Designing a minibinder against a Novosphingobium thioredoxin domain-containing protein

Target sequence: MACLCAGLSLAAAPATRFPAWRATTIDGANLDLSAADRKVVVVNYWATWCAPCRVEMPMLDAAYARFHGEAVEMIGIALDSGASRDKIRRAVRVSFPLARLADTSIKPSQVPGALPETRIYGRDGRLRYTFRAGKDTLDGPTLDRILATLSAER

Starting binder: MRLPPLSPAEQRRKAVRLARKFYRETGDIEAAVDLVEEYLFQHYGAEALMSYTEEELERVLRA

Structure prediction before any mutation:
């Protein structure tokens, strides 16, 4: 019984890859979030008017403090339409970079339909985890385990 | 049921009408802007938020 591997591109649907995009933070820094750096990337979508978003910020910031560096990057994307830097700084106190959506190359089709949402991309640039309000609880221990695991991948 | 999307001008008019009533009742300009932005996001998505700045909204709400 010859099983002819017909060479068909029965490849799994391509995983959603981390887009090669740029952001200018509220502090004026330019970040290139492309997979060229081969880092785990945590992207948090939030808004100043979103109370549940602000509530989770300390947990995200603690993970950032423990993991950021050669293997892990984190950014918060504020959806506020042109909110001033001062408004954003008043809303949260975090050490990880914050950028307004308008100051990124993120397209509207890439923005979640509900907030908060946290997306975690592996070192290969593929989307590995999505945590959505009301569906998927993200807590500190879970985030730490994910970041440790993904950072150890080649 | 499918409804055609509102144009940017129509979205702005609806949002401003809602928030101006709120602003006149409360006197809270930052809350009125937040109301507009949350309304636009919930009903029209992120693209609607990219059509306006907070400064523009404040100017219109105060008028």
């Amino acid at each position: 019984m010859a099983c002819l591997c017909a060479g068909l591109s029965l490849a799994a649907a391509p995983a959603t890859r981390f887009p090669a995009w740029r952001a200018t933070t509220i502090d004026g820094a330019n970040l290139d979030l492309s997979a060229a750096d081969r880092k785990v990337v945590v992207v948090n979508y939030w808004a100043t008017w979103c109370a549940p978003c602000r509530v989770e910020m300390p947990m995200l910031d603690a993970a950032y403090a423990r993991f950021h560096g050669e293997a892990v990057e984190m950014i918060g994307i504020a959806l506020d339409s042109g909110a001033s830097r001062d408004k954003i700084r008043r809303a949260v106190r975090v050490s990880f970079p914050l950028a307004r959506l308008a100051d990124t190359s993120i397209k509207p089709s890439q923005v979640p339909g509900a907030l908060p949402e946290t997306r975690i991309y592996g070192r290969d640039g593929r989307l590995r985890y999505t945590f959505r309000a009301g569906k998927d609880t993200l807590d500190g221990p879970t985030l730490d385990r994910i970041l440790a695991t993904l950072s150890a991948e080649r | 049921m499918r409804l055609p999307p509102l144009s940017p001008a129509e979205q702005r008019r609806k949002a401003v009408r809602l928030a101006r009533k709120f602003y006149r009742e409360t006197g809270d300009i930052e809350a009125a802007v937040d109301l507009v932005e949350e309304y636009l996001f919930q009903h029209y998505g992120a693209e609607a938020l990219m059509s306006y700045t907070e400064e523009e909204l404040e100017r219109v709400l105060r008028a």

All structures and outcomes here were computed, and real binding may differ from these predictions.

Step 1. The starting binder, serving as the first parent, received Phe41 to Leu and Glu54 to Tyr, a pair predicted to be harmful. The mutant could not be placed reliably on the target. In the parent, Phe41 on helix 2 lay against the target's Trp49, Leu79 and Gly113 to Leu115, while Glu54 on helix 4 formed a salt bridge with the target's Lys87. Leucine may have filled that largely nonpolar patch less well, and tyrosine lacked the charge for the bridge.

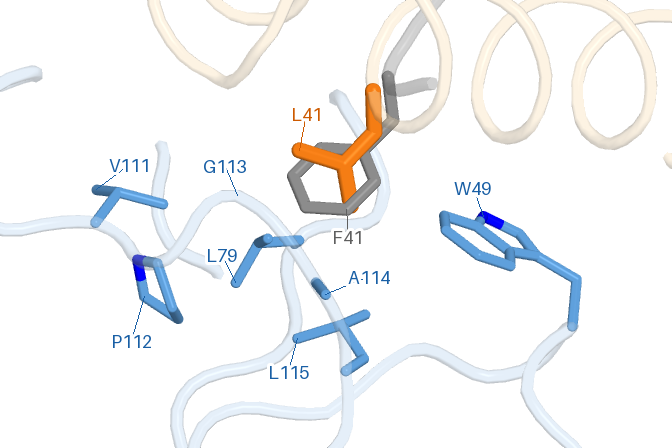
Phe41 to Leu near the target's Trp49, Leu79 and Leu115, with the old side chain gray, the new one orange and target residues blue. In every panel, a dashed line is a polar contact in that particular model; the discussion ignores those that don't recur across predictions.

Step 2. Glu38 to Asp with Glu47 to Ala was predicted to be harmful. Glu38 had rested against the target's Trp49, and Glu47, on helix 3, against its Pro108. Both replacements were shorter and perhaps fell short of those rings, but the binding mode became too uncertain to tell.

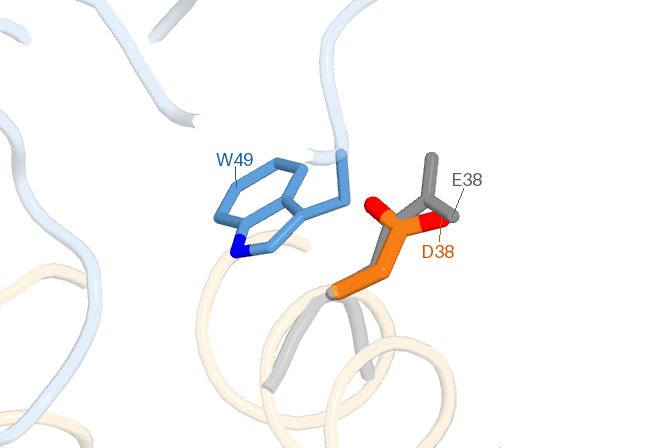
Glu38 to Asp beside the target's Trp49.

Step 3. Glu30 to Ile and Glu37 to Arg, both in helix 2, were predicted to be very harmful, and left no dependable arrangement of the complex. Glu30 had formed a salt bridge with the target's Arg90, which isoleucine could not do. Glu37 had hydrogen-bonded to the target's Trp49 and Ser81 backbone. It also lay near the target's negative Asp80, yet reversing its charge did not rescue the pair.

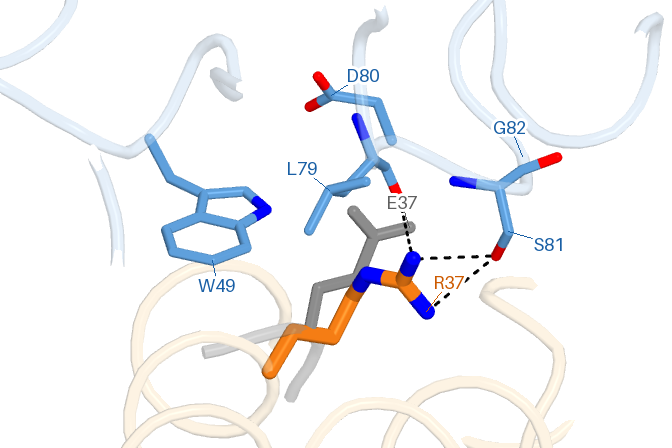
Glu37 to Arg near the target's Trp49, Asp80 and Ser81.

Step 4. For Glu38 to Tyr with Glu54 to Asp, the predicted effect was harmful. Tyrosine brought a bulky ring to a position touching the target's Trp49, while aspartate kept the charge that had paired with its Lys87 but shortened the reach. With the binder's placement unresolved, neither could be singled out.

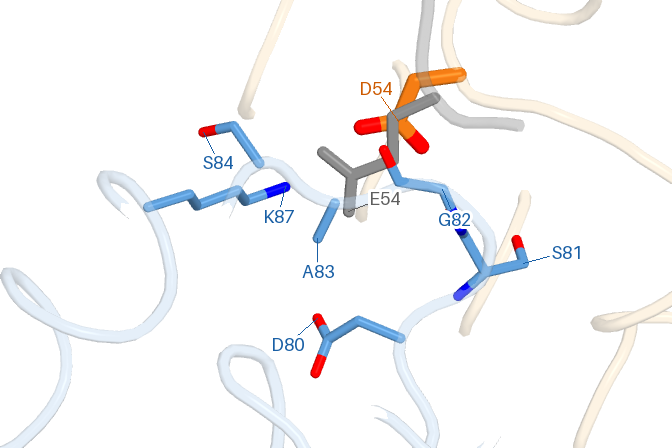
Glu54 to Asp near the target's Ser81, Gly82 and Lys87.

Step 5. Tyr52 to Phe and Glu54 to Ser were predicted to be harmless but brought no clear gain, so the parent was kept. Loop residue 52 lost its backbone hydrogen bond to the target's Ser81. Ser54 gave up the Lys87 salt bridge, but kept the backbone pairing with Ser81, added a hydrogen bond to that residue's backbone and removed a negative charge near the target's Asp80. These changes plausibly balanced out.

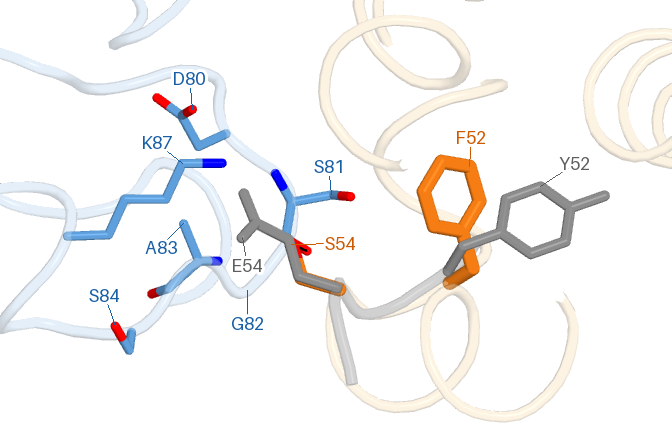
Glu54 to Ser and Tyr52 to Phe near the target's Asp80, Ser81 and Lys87.

Step 6. Glu30 to Tyr came with Glu37 to Val, and the prediction was strongly harmful. No trustworthy complex emerged. As in step 3, the binder lost both the charge facing the target's Arg90 and the hydrogen-bonding side chain beside its Trp49. Valine is also a poor helix former, which may have added to the cost.

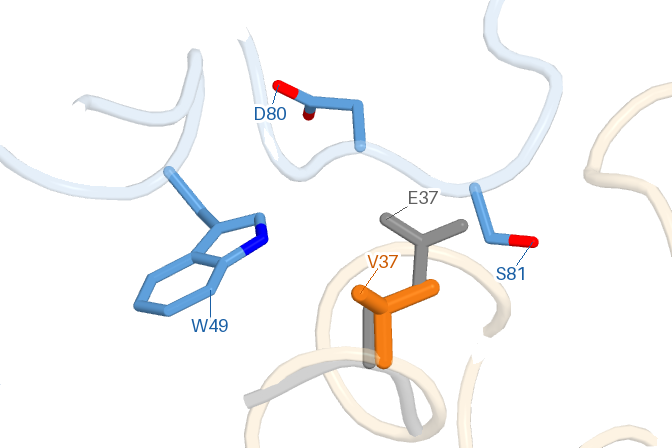
Glu37 to Val near the target's Trp49, Asp80 and Ser81.

Step 7. Leu49 to Ala and Thr53 to Trp were together predicted to be harmful. The binder's Leu49, in helix 3, had leaned on the target's Leu79, while Thr53, in the next loop, only grazed its Ser81. Lost nonpolar surface or an ill-fitting indole could have been responsible, but the mutant's position was too doubtful to decide.

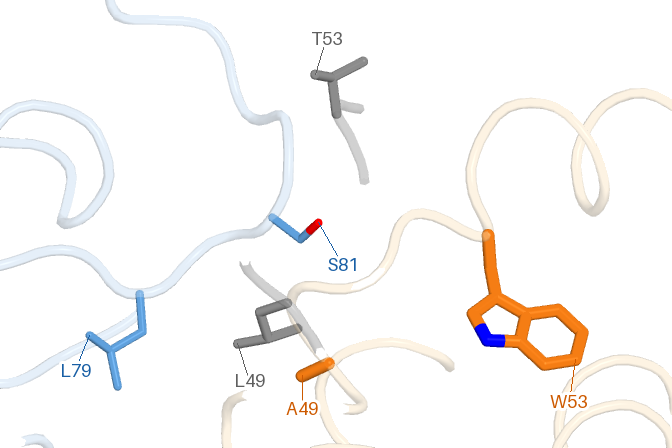
Leu49 to Ala and Thr53 to Trp beside the target's Leu79 and Ser81.

Step 8. Pairing Glu30 to Asp with Glu37 to Lys was predicted to be harmful, and the docking was again unreliable. The setback was smaller than in steps 3 and 6, perhaps because Asp30 retained a negative charge for the target's Arg90. Position 37 differed too, so this remained an inference.

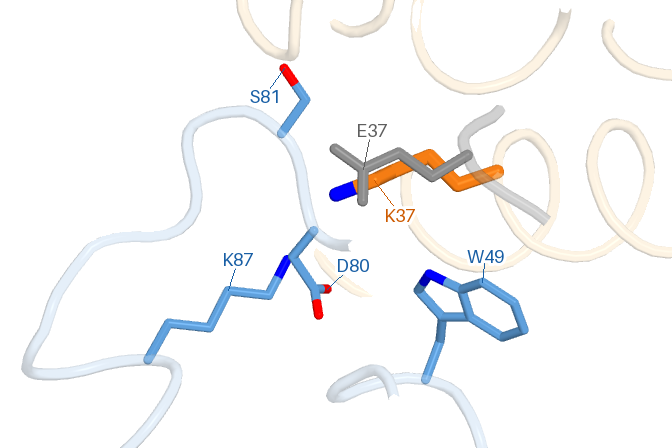
Glu37 to Lys near the target's Trp49, Asp80 and Lys87.

Step 9. Glu38 to Tyr, now with Ala46 to Leu, was predicted to be harmful. Ala46 in helix 3 had touched the target's Val111, where a larger side chain may have lacked room. No credible binding mode was found, as in step 4, so the shared Tyr38 was also a suspect.

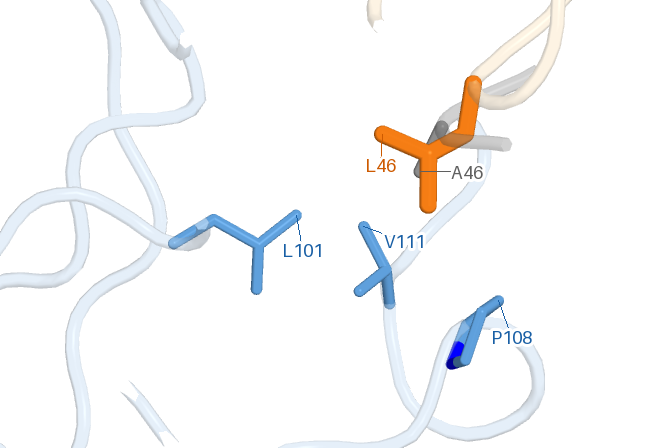
Ala46 to Leu near the target's Leu101, Pro108 and Val111.

Step 10. Glu37 to Gly and Glu54 to Asp were predicted to be very helpful, and this design became the parent. Gly37 merely brushed the target's Trp49, giving up the glutamate's hydrogen bonds but removing a negative charge beside its Asp80. Asp54 kept the Lys87 salt bridge, and its backbone paired with the target's Gly82 instead of Ser81. Elsewhere, the binder's Asp34 was no longer close to Asp80, Met50 reached the target's Ala102, Ala46 left Val111, and Leu49 lost its backbone bond to Ser81. Less repulsion and a closer fit may explain the gain, though neither mutation was tested alone.

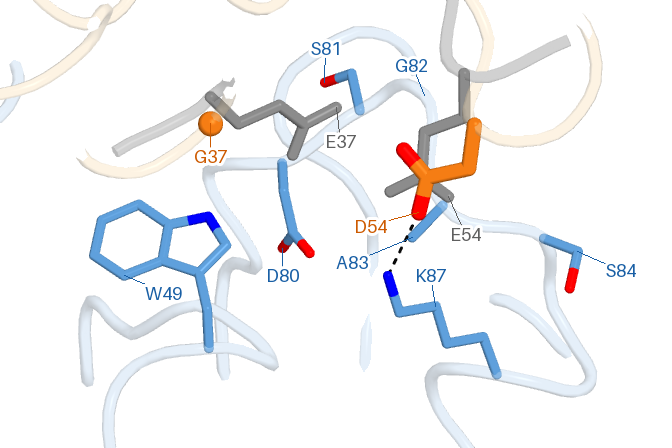
Glu54 to Asp and Glu37 to Gly near the target's Trp49, Asp80, Gly82 and Lys87.

Step 11. In helix 3, Leu49 to Gln and Met50 to Gln were predicted to be severely harmful. Residue 49 moved from the target's Leu79 to its Asp80. Met50 had covered the target's Leu101, Ala102 and Pro108, whereas Gln50 instead hydrogen-bonded to Ser81 and the Leu79 backbone. The new polar bonds apparently did not repay the lost hydrophobic contact.

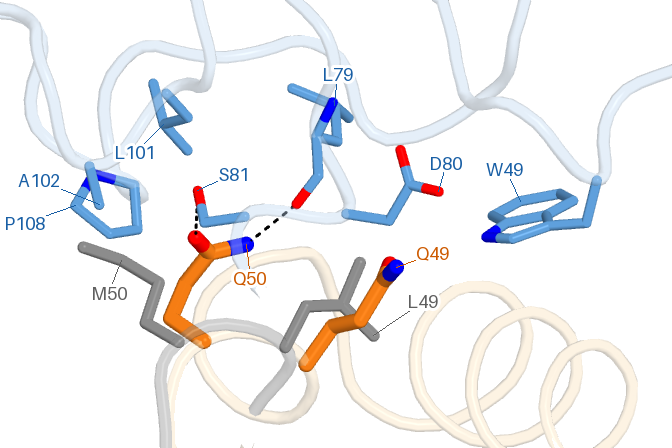
Met50 to Gln and Leu49 to Gln near the target's Leu79, Ser81, Leu101 and Pro108.

Step 12. Gly37 to Asp joined Met50 to Gln, with a very harmful predicted result. Gln50 again abandoned the target's Leu101, Ala102 and Pro108. Asp37 gained contact with the target's Trp49 but put a negative charge back beside its Asp80. Both changes could have contributed.

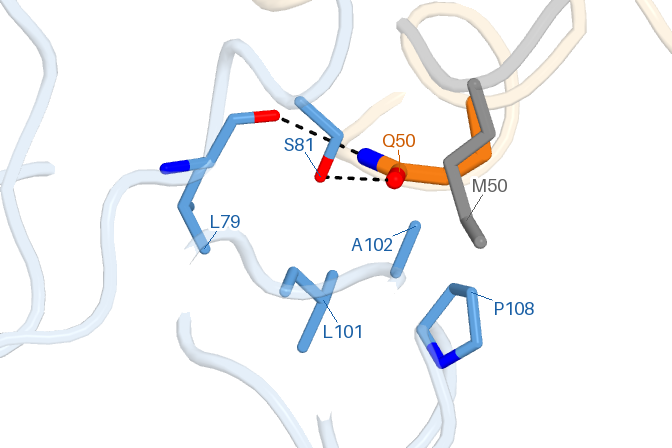
Met50 to Gln near the target's Leu79, Ser81, Leu101 and Pro108.

Step 13. Glu38 to Ala with Tyr52 to His was predicted to be harmful. Ala38 still met the target's Trp49, and His52, like the tyrosine, only skimmed its Gly82. The contacts therefore offered no explanation.

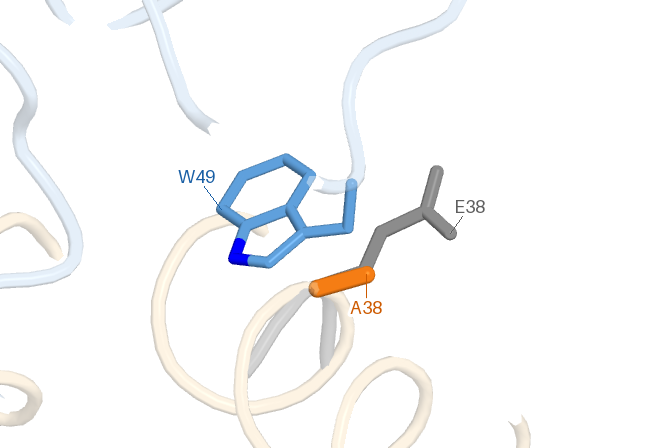
Glu38 to Ala beside the target's Trp49.

Step 14. Gln11 to Met and Ala19 to Val, both in helix 1, were predicted to be highly helpful and were carried into a new parent. Neither position made lasting contact with the target, before or after. At the interface, Ala46 took over from Leu49 against the target's Leu79. The more hydrophobic side chains may have adjusted how the binder's helices sat together, but the contacts did not establish a cause.

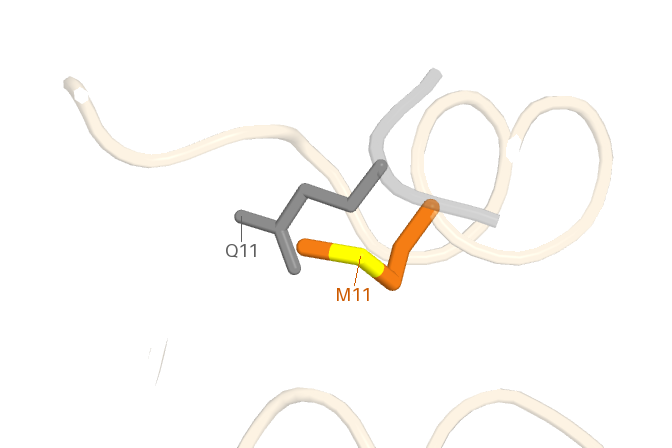
Gln11 to Met, with no target residue close enough to be drawn.

Step 15. The combination of Asp34 to Asn and Leu49 to Ile was predicted to be very harmful. Asn34, in helix 2, stayed against the target's Trp49, but the salt bridge to its Lys87 became a neutral hydrogen bond. Residue 49 shifted from the target's Asp80 to Leu79, and Ala46 lost its contact there. Weaker charge pairing or a disturbed helix 3 could account for the result.

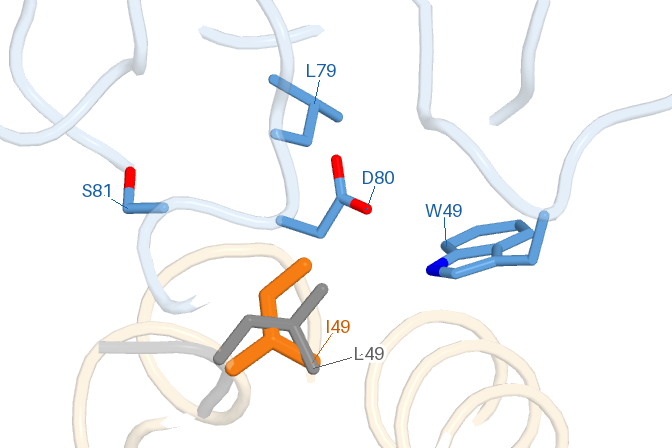
Leu49 to Ile near the target's Trp49, Leu79 and Asp80.

Step 16. Glu38 to Ala and Met50 to Tyr were predicted to be strongly harmful. Both kept their target partners, Trp49 for Ala38 and Leu101, Ala102 and Pro108 for Tyr50, but Ala46 came away from the target's Leu79. A rigid ring may have fitted less well than flexible methionine, although Ala38 had also been part of the setback in step 13.

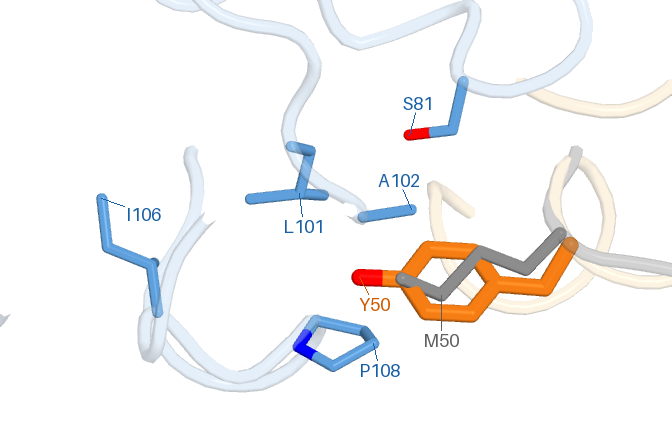
Met50 to Tyr near the target's Leu101, Ala102 and Pro108.

Step 17. Glu30 to Met with Phe41 to Leu was predicted to be very harmful, and the complex lost its well-defined arrangement. The pair removed both the charge facing the target's Arg90 and the aromatic ring against its Trp49, Leu79 and Leu115. This echoed earlier losses at both positions without separating their effects.

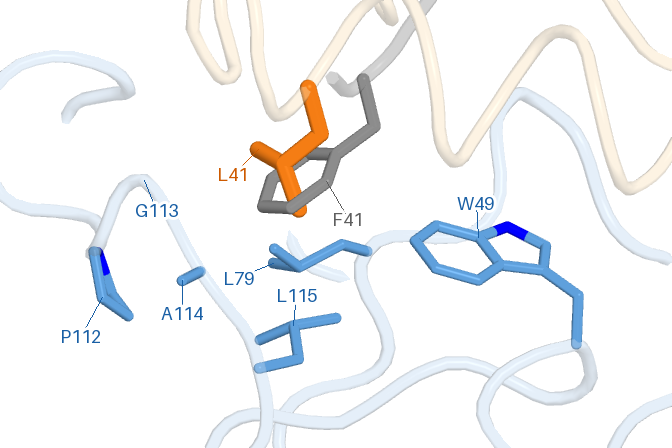
Phe41 to Leu near the target's Trp49, Leu79 and Leu115.

The best design was the parent from step 14, carrying Gln11 to Met, Ala19 to Val, Glu37 to Gly and Glu54 to Asp. It was predicted to be far better than the start, with a confidently modelled interface that also included a hydrogen bond from the binder's Arg2 to the target's Gly113 backbone.

Final binder: MRLPPLSPAEMRRKAVRLVRKFYRETGDIEAAVDLVGEYLFQHYGAEALMSYTDEELERVLRA

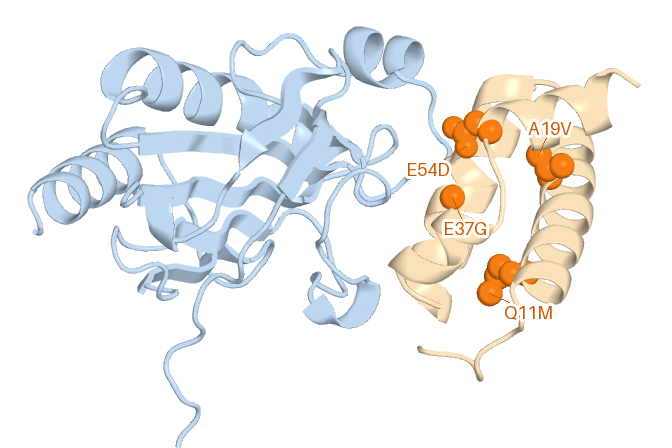
The final complex, with the target pale blue, the binder pale orange and side chains that differ from the start as orange spheres.

Mutations always came in pairs, so the preferences at single positions were inferred. The predictions favored a hydrophobic center: aromatic Phe41 against the target's Trp49, Leu79 and Gly113 to Leu115, and flexible Met50 against its Leu101, Ala102 and Pro108, supported by small Ala46 and by Leu49. Around it, they favored acidic Glu30 facing the target's Arg90 and Asp34 facing its Lys87, with Glu38 kept against its Trp49. Asp54 also paired with Lys87, although serine had been tolerated there. Glycine was favored at 37, and the Met11 and Val19 pair away from the interface.

The predictions argued against a negative side chain at 37 beside the target's Asp80, a smaller residue at 41, glutamine or tyrosine at 50, and loss of the charges at 30 and 34.